The target is a pyridoxamine 5'-phosphate oxidase family protein from Rothia.

Target sequence: MVENPIKNLTEERCWELLEAHEFGRLALAVGGEVDIYPVNYVAHGQKIYFRTAEGQKLSEVVISRKAAFEIDEIVDGTARSVVVHGNAQWLTSEADLTAVEALGLRTYAPTYKTNWVEVEPTSVSGREFEIGEEPTDEL

Starting binder sequence: SQRLMIYIAKQFIKYAKRRDPGDKDILSLSYQILAALKRRDNDEAMRILEIMMERYPNDEDYSYFAHNMYRLVKLNQ

Here is the predicted structure of the unmutated complex.
């Protein structure tokens, strides 16, 4: 019997992986155009947070809610990935800013003015598989 | 910054033209916002954004933009 080489991760495991990493890929869509941005992030409370300078990324968040976020890893020959679909929101209230500043996200550009964005998930899914496993084609 | 707000207004015009090319109301409001921002008349831009909120209360995308842009303009007064 051929086993399924790709396994689905539980939602709990997905959030463990998201919380264990600091870098991912954010996809934003405005008017049918999709852009992908590498971002430094923190996962907390089953939400994704990142900071952005003024520019295209922030403008897309202001115009459109739709976001996707992805991480992956390769550890000891096992590949894992997590995809989050959700809604982006620019955080501007004092209460929101106080809460996210406590999360300790690292700053790589200390001269930049920082705008916080929250991604509220609508779905989370993850996969894992062993790298280098050859396809099993039985003739 | 005023430059960012002008950029966002221009991007929204492109979005609205693509989504609703026959909606003269959204386009008129959007061009008025852009013109006000170019004059640095941020109070006028905020008033027009309130009109957008009133005219499109059930349009999730236009309402979302109008509220976000209102907040951005207000923070940069």
């Amino acid at each position: 019997m051929v086993e399924n080489p790709i396994k689905n991760l539980t939602e709990e495991r997905c959030w463990e992986l998201l919380e264990a990493h600091e870098f991912g890929r954010l996809a934003l869509a405005v008017g049918g155009e999709v852009d992908i941005y590498p971002v430094n992030y923190v996962a907390h409370g089953q939400k994704i947070y990142f900071r952005t300078a003024e520019g295209q990324k922030l403008s897309e968040v202001v115009i459109s809610r739709k976001a996707a976020f992805e991480i992956d890893e390769i550890v000891d020959g096992t590949a894992r990935s997590v995809v989050v679909h959700g809604n982006a929101q620019w955080l501007t209230s004092e209460a929101d800013l106080t809460a996210v500043e406590a999360l300790g996200l690292r700053t790589y550009a200390p001269t930049y003015k920082t705008n916080w964005v929250e991604v509220e998930p609508t779905s989370v899914s993850g996969r894992e598989f062993e790298i280098g496993e050859e396809p099993t084609d039985e003739l | 910054s005023q430059r960012l707000m002008i950029y966002i207004a221009k991007q929204f015009i492109k979005y609205a033209k693509r989504r609703d090319p026959g909606d003269k109301d959204i386009l008129s409001l959007s061009y008025q916002i852009l013109a006000a921002l170019k004059r640095r008349d941020n109070d006028e831009a905020m008033r027009i954004l309130e009109i957008m909120m009133e005219r499109y209360p059930n349009d999730e995308d236009y309402s979302y933009f109008a509220h976000n842009m209102y907040r951005l303009v207000k923070l940069n007064q």

All structures and binding effects described here are computed predictions, not experimental measurements.

The first mutant carries D25E, at a position in binder helix 2 that makes no lasting contact with the target. Predicted binding is essentially unchanged, and the starting sequence remains the working design. E25 also stays off the interface and keeps the same charge, which probably explains the result.

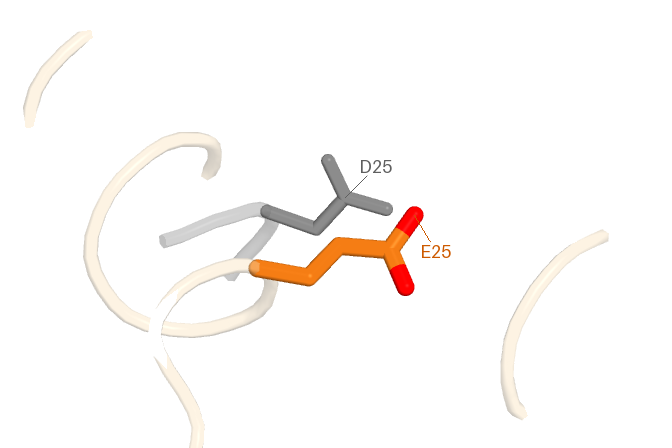
Close-up of D25E, with the old side chain in gray and the new one in orange; target residues, blue in close-ups, are too distant to appear here. Dashes in these pictures mark polar contacts in a single prediction; the text follows the consensus of the predictions, so the two can differ.

Y7F removes the hydroxyl from a helix 1 tyrosine that rests against target S59. The mutation is predicted to be harmless but offers no clear gain, and it is not kept. F7 touches target Q56 as well as S59, suggesting that the ring alone suffices for this contact.

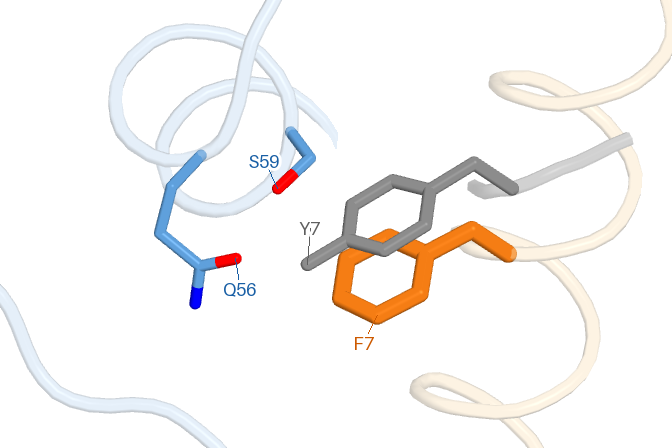
Y7F with target Q56 and S59.

Q11K replaces a helix 1 glutamine that only grazes target I63. This mutant comes out ahead in the prediction and becomes the working design. K11 lies against target E60 and I63 and forms a salt bridge with E60. Lysine probably suits the site because its hydrocarbon stem can cover the isoleucine while its charged tip reaches the carboxylate.

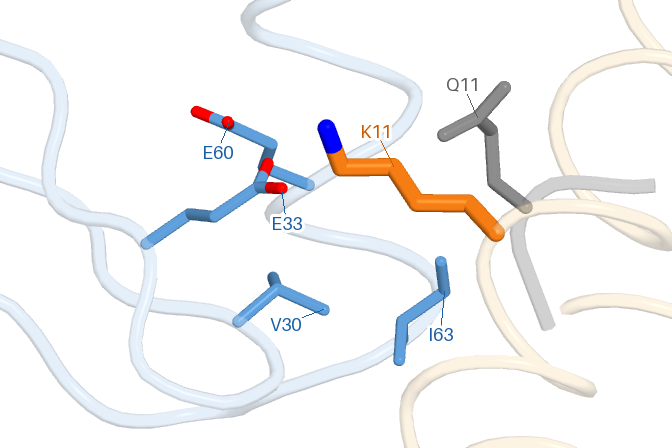
Q11K with target V30, E33, E60 and I63.

R18H alters a helix 1 arginine that lies over target loop residues G31 and G32. The calculation has no real preference, so R18 stays. H18 still touches G31, and elsewhere binder R71 comes into contact with target W90. The longer reach of arginine appears to matter little at this loop.

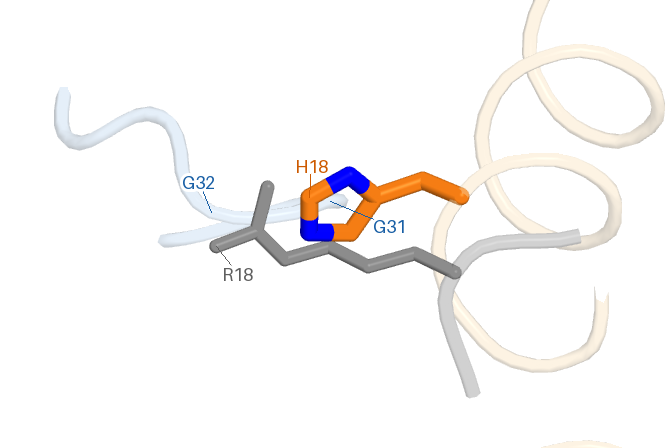
R18H beside target G31 and G32.

I8V trims one carbon from a helix 1 side chain that contacts S59, V62 and I63 on a target helix. The mutation is predicted to boost binding and joins Q11K in the working design. V8 touches the same residues, so the contacts alone do not explain the gain. The smaller nonpolar group may fit more easily between the two helices.

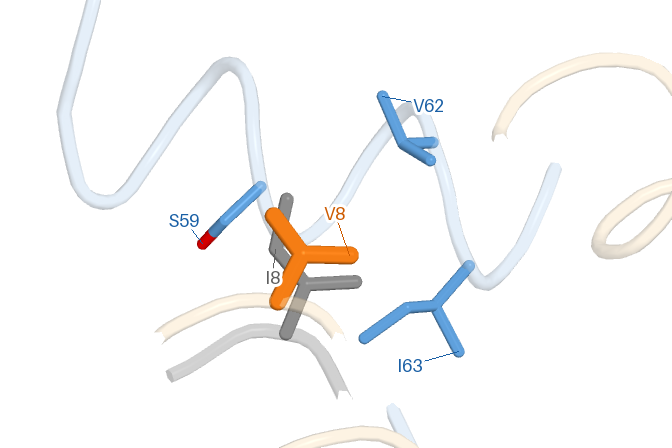
I8V against target S59, V62 and I63.

M69Q puts an amide in place of a helix 4 methionine that has only marginal contact with target V62. It is disfavored by the calculation and is dropped. Q69 makes the same glancing contact, which leaves the loss unexplained. One possibility is that methionine supports the binder's own packing in a way that polar glutamine cannot.

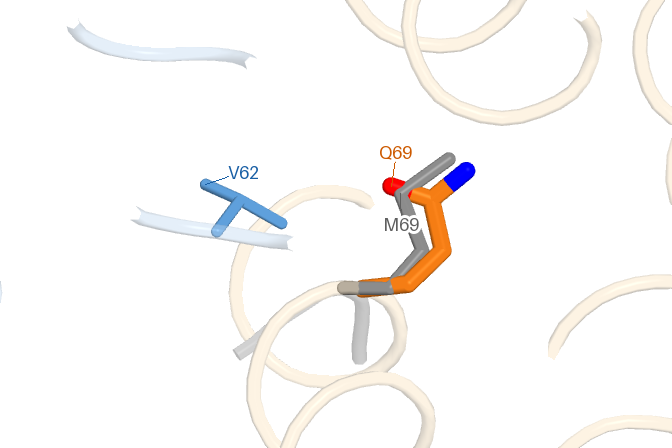
M69Q near target V62.

M69V exchanges the same methionine, at the fringe of target V62, for a short, branched residue. The mutant comes out far behind in the prediction, and M69 is retained. No reliable binding arrangement emerges, so new contacts cannot be assigned. Nonpolar character alone seems insufficient here, and the length, flexibility or helix-forming tendency of methionine may also matter.

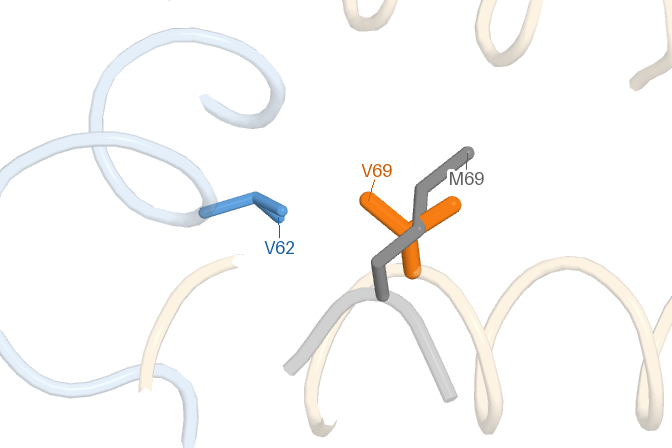
M69V near target V62.

Y64W enlarges a helix 4 tyrosine that hydrogen-bonds to the backbone of target V61 and A88 and sits against target I63, S64 and R65. The mutation is predicted to destabilize the complex greatly and is not adopted. W64 keeps the bond to V61 and touches S64, R65, A88 and Q89, but loses the bond to A88. Target I63 loses contact with this position and with binder F12 and Y15, while binder E60 trades a backbone hydrogen bond to target R65 for a packing contact. The bulky indole probably shifts the binder enough to loosen its hold around I63.

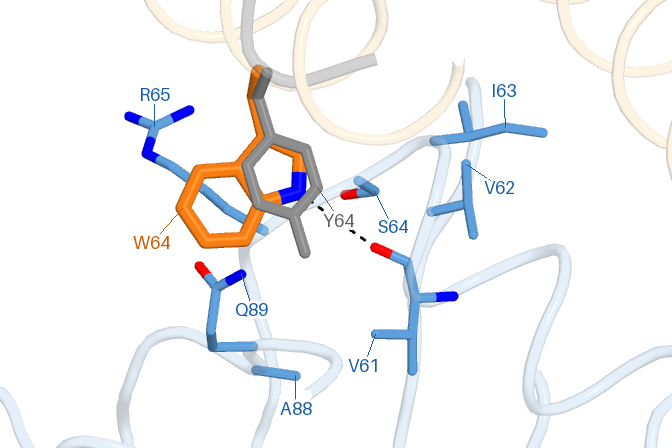
Y64W among target V61, V62, I63, S64, R65, A88 and Q89.

V8S places a small polar residue where the binder's valine meets target S59, V62 and I63. The calculation strongly disfavors it, and the working design keeps V8. S8 hydrogen-bonds to S59 but gives up the valine's packing, and binder Y15 also loses contact with I63. A hydrogen bond apparently cannot make up for leaving this hydrophobic patch less well covered.

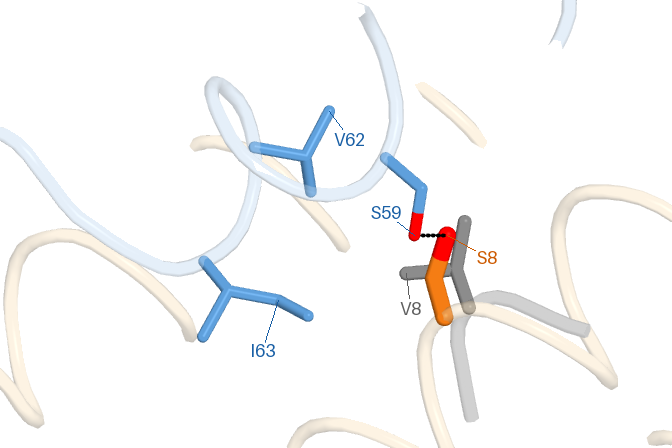
V8S with target S59, V62 and I63.

Y64N substitutes a short amide for the tyrosine that bonds to the backbone of target V61 and A88 and lies along I63, S64 and R65. It is predicted to diminish binding sharply and is discarded. The mutant cannot be placed on the target with confidence. Although asparagine can form hydrogen bonds, it probably lacks the reach and broad packing surface that this site needs.

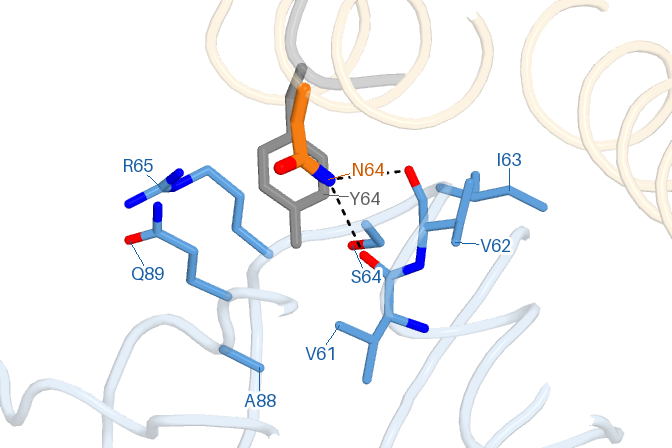
Y64N with target V61, V62, I63, S64, R65, A88 and Q89.

Y64L gives the same position an aliphatic side chain, removing both the ring that meets target I63, S64 and R65 and the hydroxyl that bonds to the target backbone. This mutant falls far behind in the prediction, so Y64 stays. Its position on the target is likewise uncertain. Leucine is hydrophobic, but its shorter, branched shape is presumably a poor substitute for a flat ring.

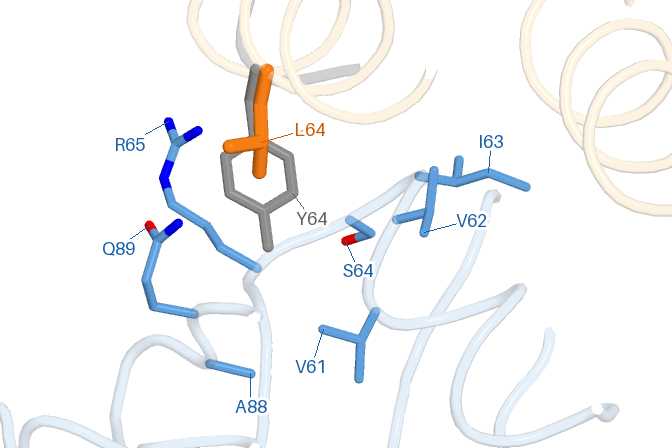
Y64L superimposed on the working design's pose, with target V61, V62, I63, S64, R65, A88 and Q89.

L4F introduces an aromatic ring near the start of helix 1, where leucine touches target E54. The mutation is predicted to stabilize the complex substantially and is carried forward with I8V and Q11K. F4 extends across target E54, G55, L58 and S59. Binder K11 gains a hydrogen bond to target S59, and binder F65 gains contact with target V62. Meanwhile, K11 stops packing against target E60 while keeping the salt bridge, binder R18 leaves target G31, and binder D61 loses its salt bridge to target R65. The larger ring probably fills the surface where the target loop runs into the helix, and the closer fit appears to outweigh these losses.

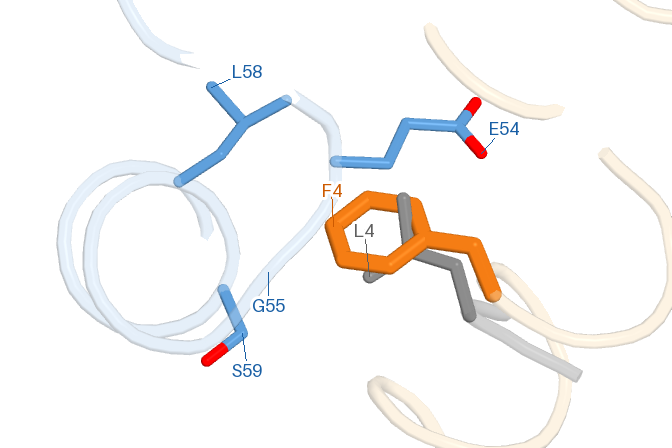
L4F against target E54, G55, L58 and S59.

D25E is now made in the updated working design, where D25 still has no persistent target contact. Again the predicted effect is neutral, and the mutation is left out. E25 finds no partner on the target, consistent with this part of helix 2 lying outside the binding surface.

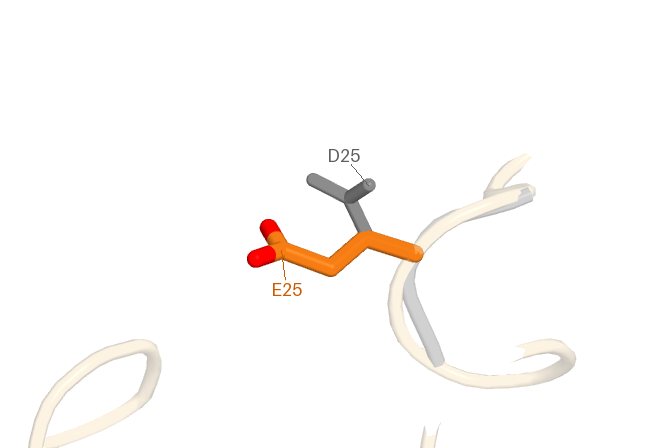
D25E in the design carrying L4F+I8V+Q11K, with no target residue near enough to draw.

Y15F takes the hydroxyl off a helix 1 tyrosine that contacts target V30, G31 and I63. The mutant comes out about level in the prediction, and Y15 is retained. F15 preserves all of these contacts, so the ring probably does most of the work.

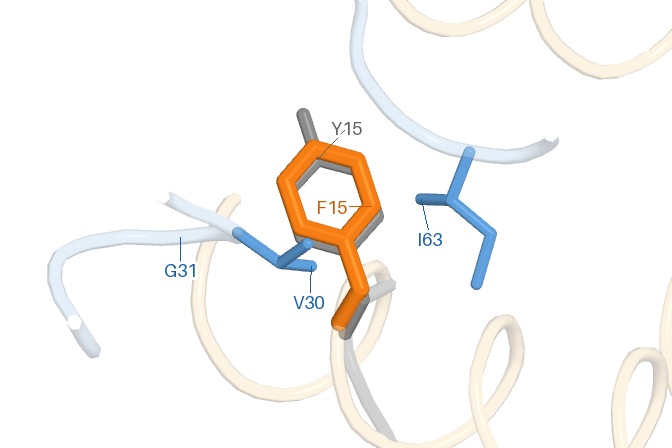
Y15F with target V30, G31 and I63.

Y64F deletes the hydroxyl that bonds to the backbone of target V61 and A88, from a ring that now touches target V62, I63, S64 and R65. The change is predicted to be harmless, though no improvement, and the working design is unchanged. F64 loses the hydrogen bonds but keeps the packing. Together with the tryptophan, asparagine and leucine mutants, this suggests that the size and shape of the ring matter more than the hydrogen bonds.

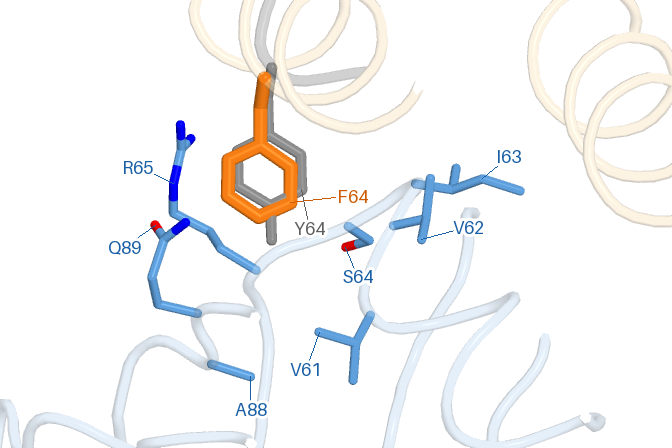
Y64F among target V61, V62, I63, S64, R65, A88 and Q89.

L72R brings a positive charge to helix 4, where leucine leans on target W90. The mutation is predicted to be harmful and is not kept. R72 still touches W90 and adds a salt bridge with target E54, so the loss is not obvious from the contacts. The ion pair may not repay the cost of ordering a flexible, charged side chain and partly removing it from water.

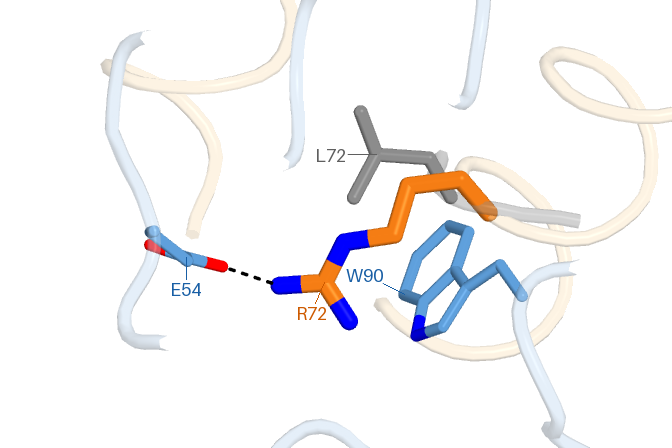
L72R with target E54 and W90.

The best design of the series carries L4F+I8V+Q11K and comes out far ahead of the starting binder in the prediction, with a confidently modelled interface.

Final binder sequence: SQRFMIYVAKKFIKYAKRRDPGDKDILSLSYQILAALKRRDNDEAMRILEIMMERYPNDEDYSYFAHNMYRLVKLNQ

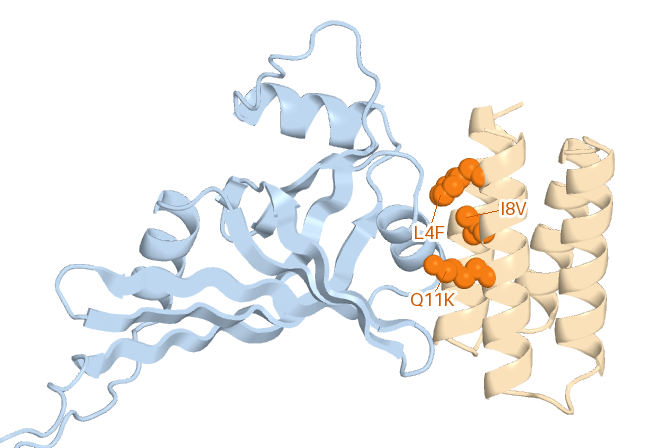
The final complex, with the target in pale blue, the binder in pale orange and the side chains changed by L4F+I8V+Q11K as orange spheres.

The predictions favor a binder whose helices 1 and 4 enclose target S59, V62 and I63 with well-sized, mostly nonpolar side chains. On helix 1, they prefer phenylalanine to leucine at position 4, against target E54, G55, L58 and S59. They also favor a compact valine at position 8 and a lysine at position 11 that pairs with target E60. Either tyrosine or phenylalanine serves at positions 7 and 15.

On helix 4, the calculation favors tyrosine or phenylalanine at position 64, methionine at position 69 despite its minimal target contact, and leucine over arginine at position 72, beside target W90. Binder F12, F65 and N68 add contacts around target V62 and I63, and binder L75 meets target W90 and T92, although these positions are untested. The mutations tried at binder positions 18 and 25 make little difference.

The changes to avoid, according to the predictions, are serine at position 8, an oversized or nonaromatic residue at position 64, glutamine or valine at position 69, and arginine at position 72. At positions 8 and 72, a well-fitting hydrophobic side chain is favored even over a replacement that adds a hydrogen bond or salt bridge.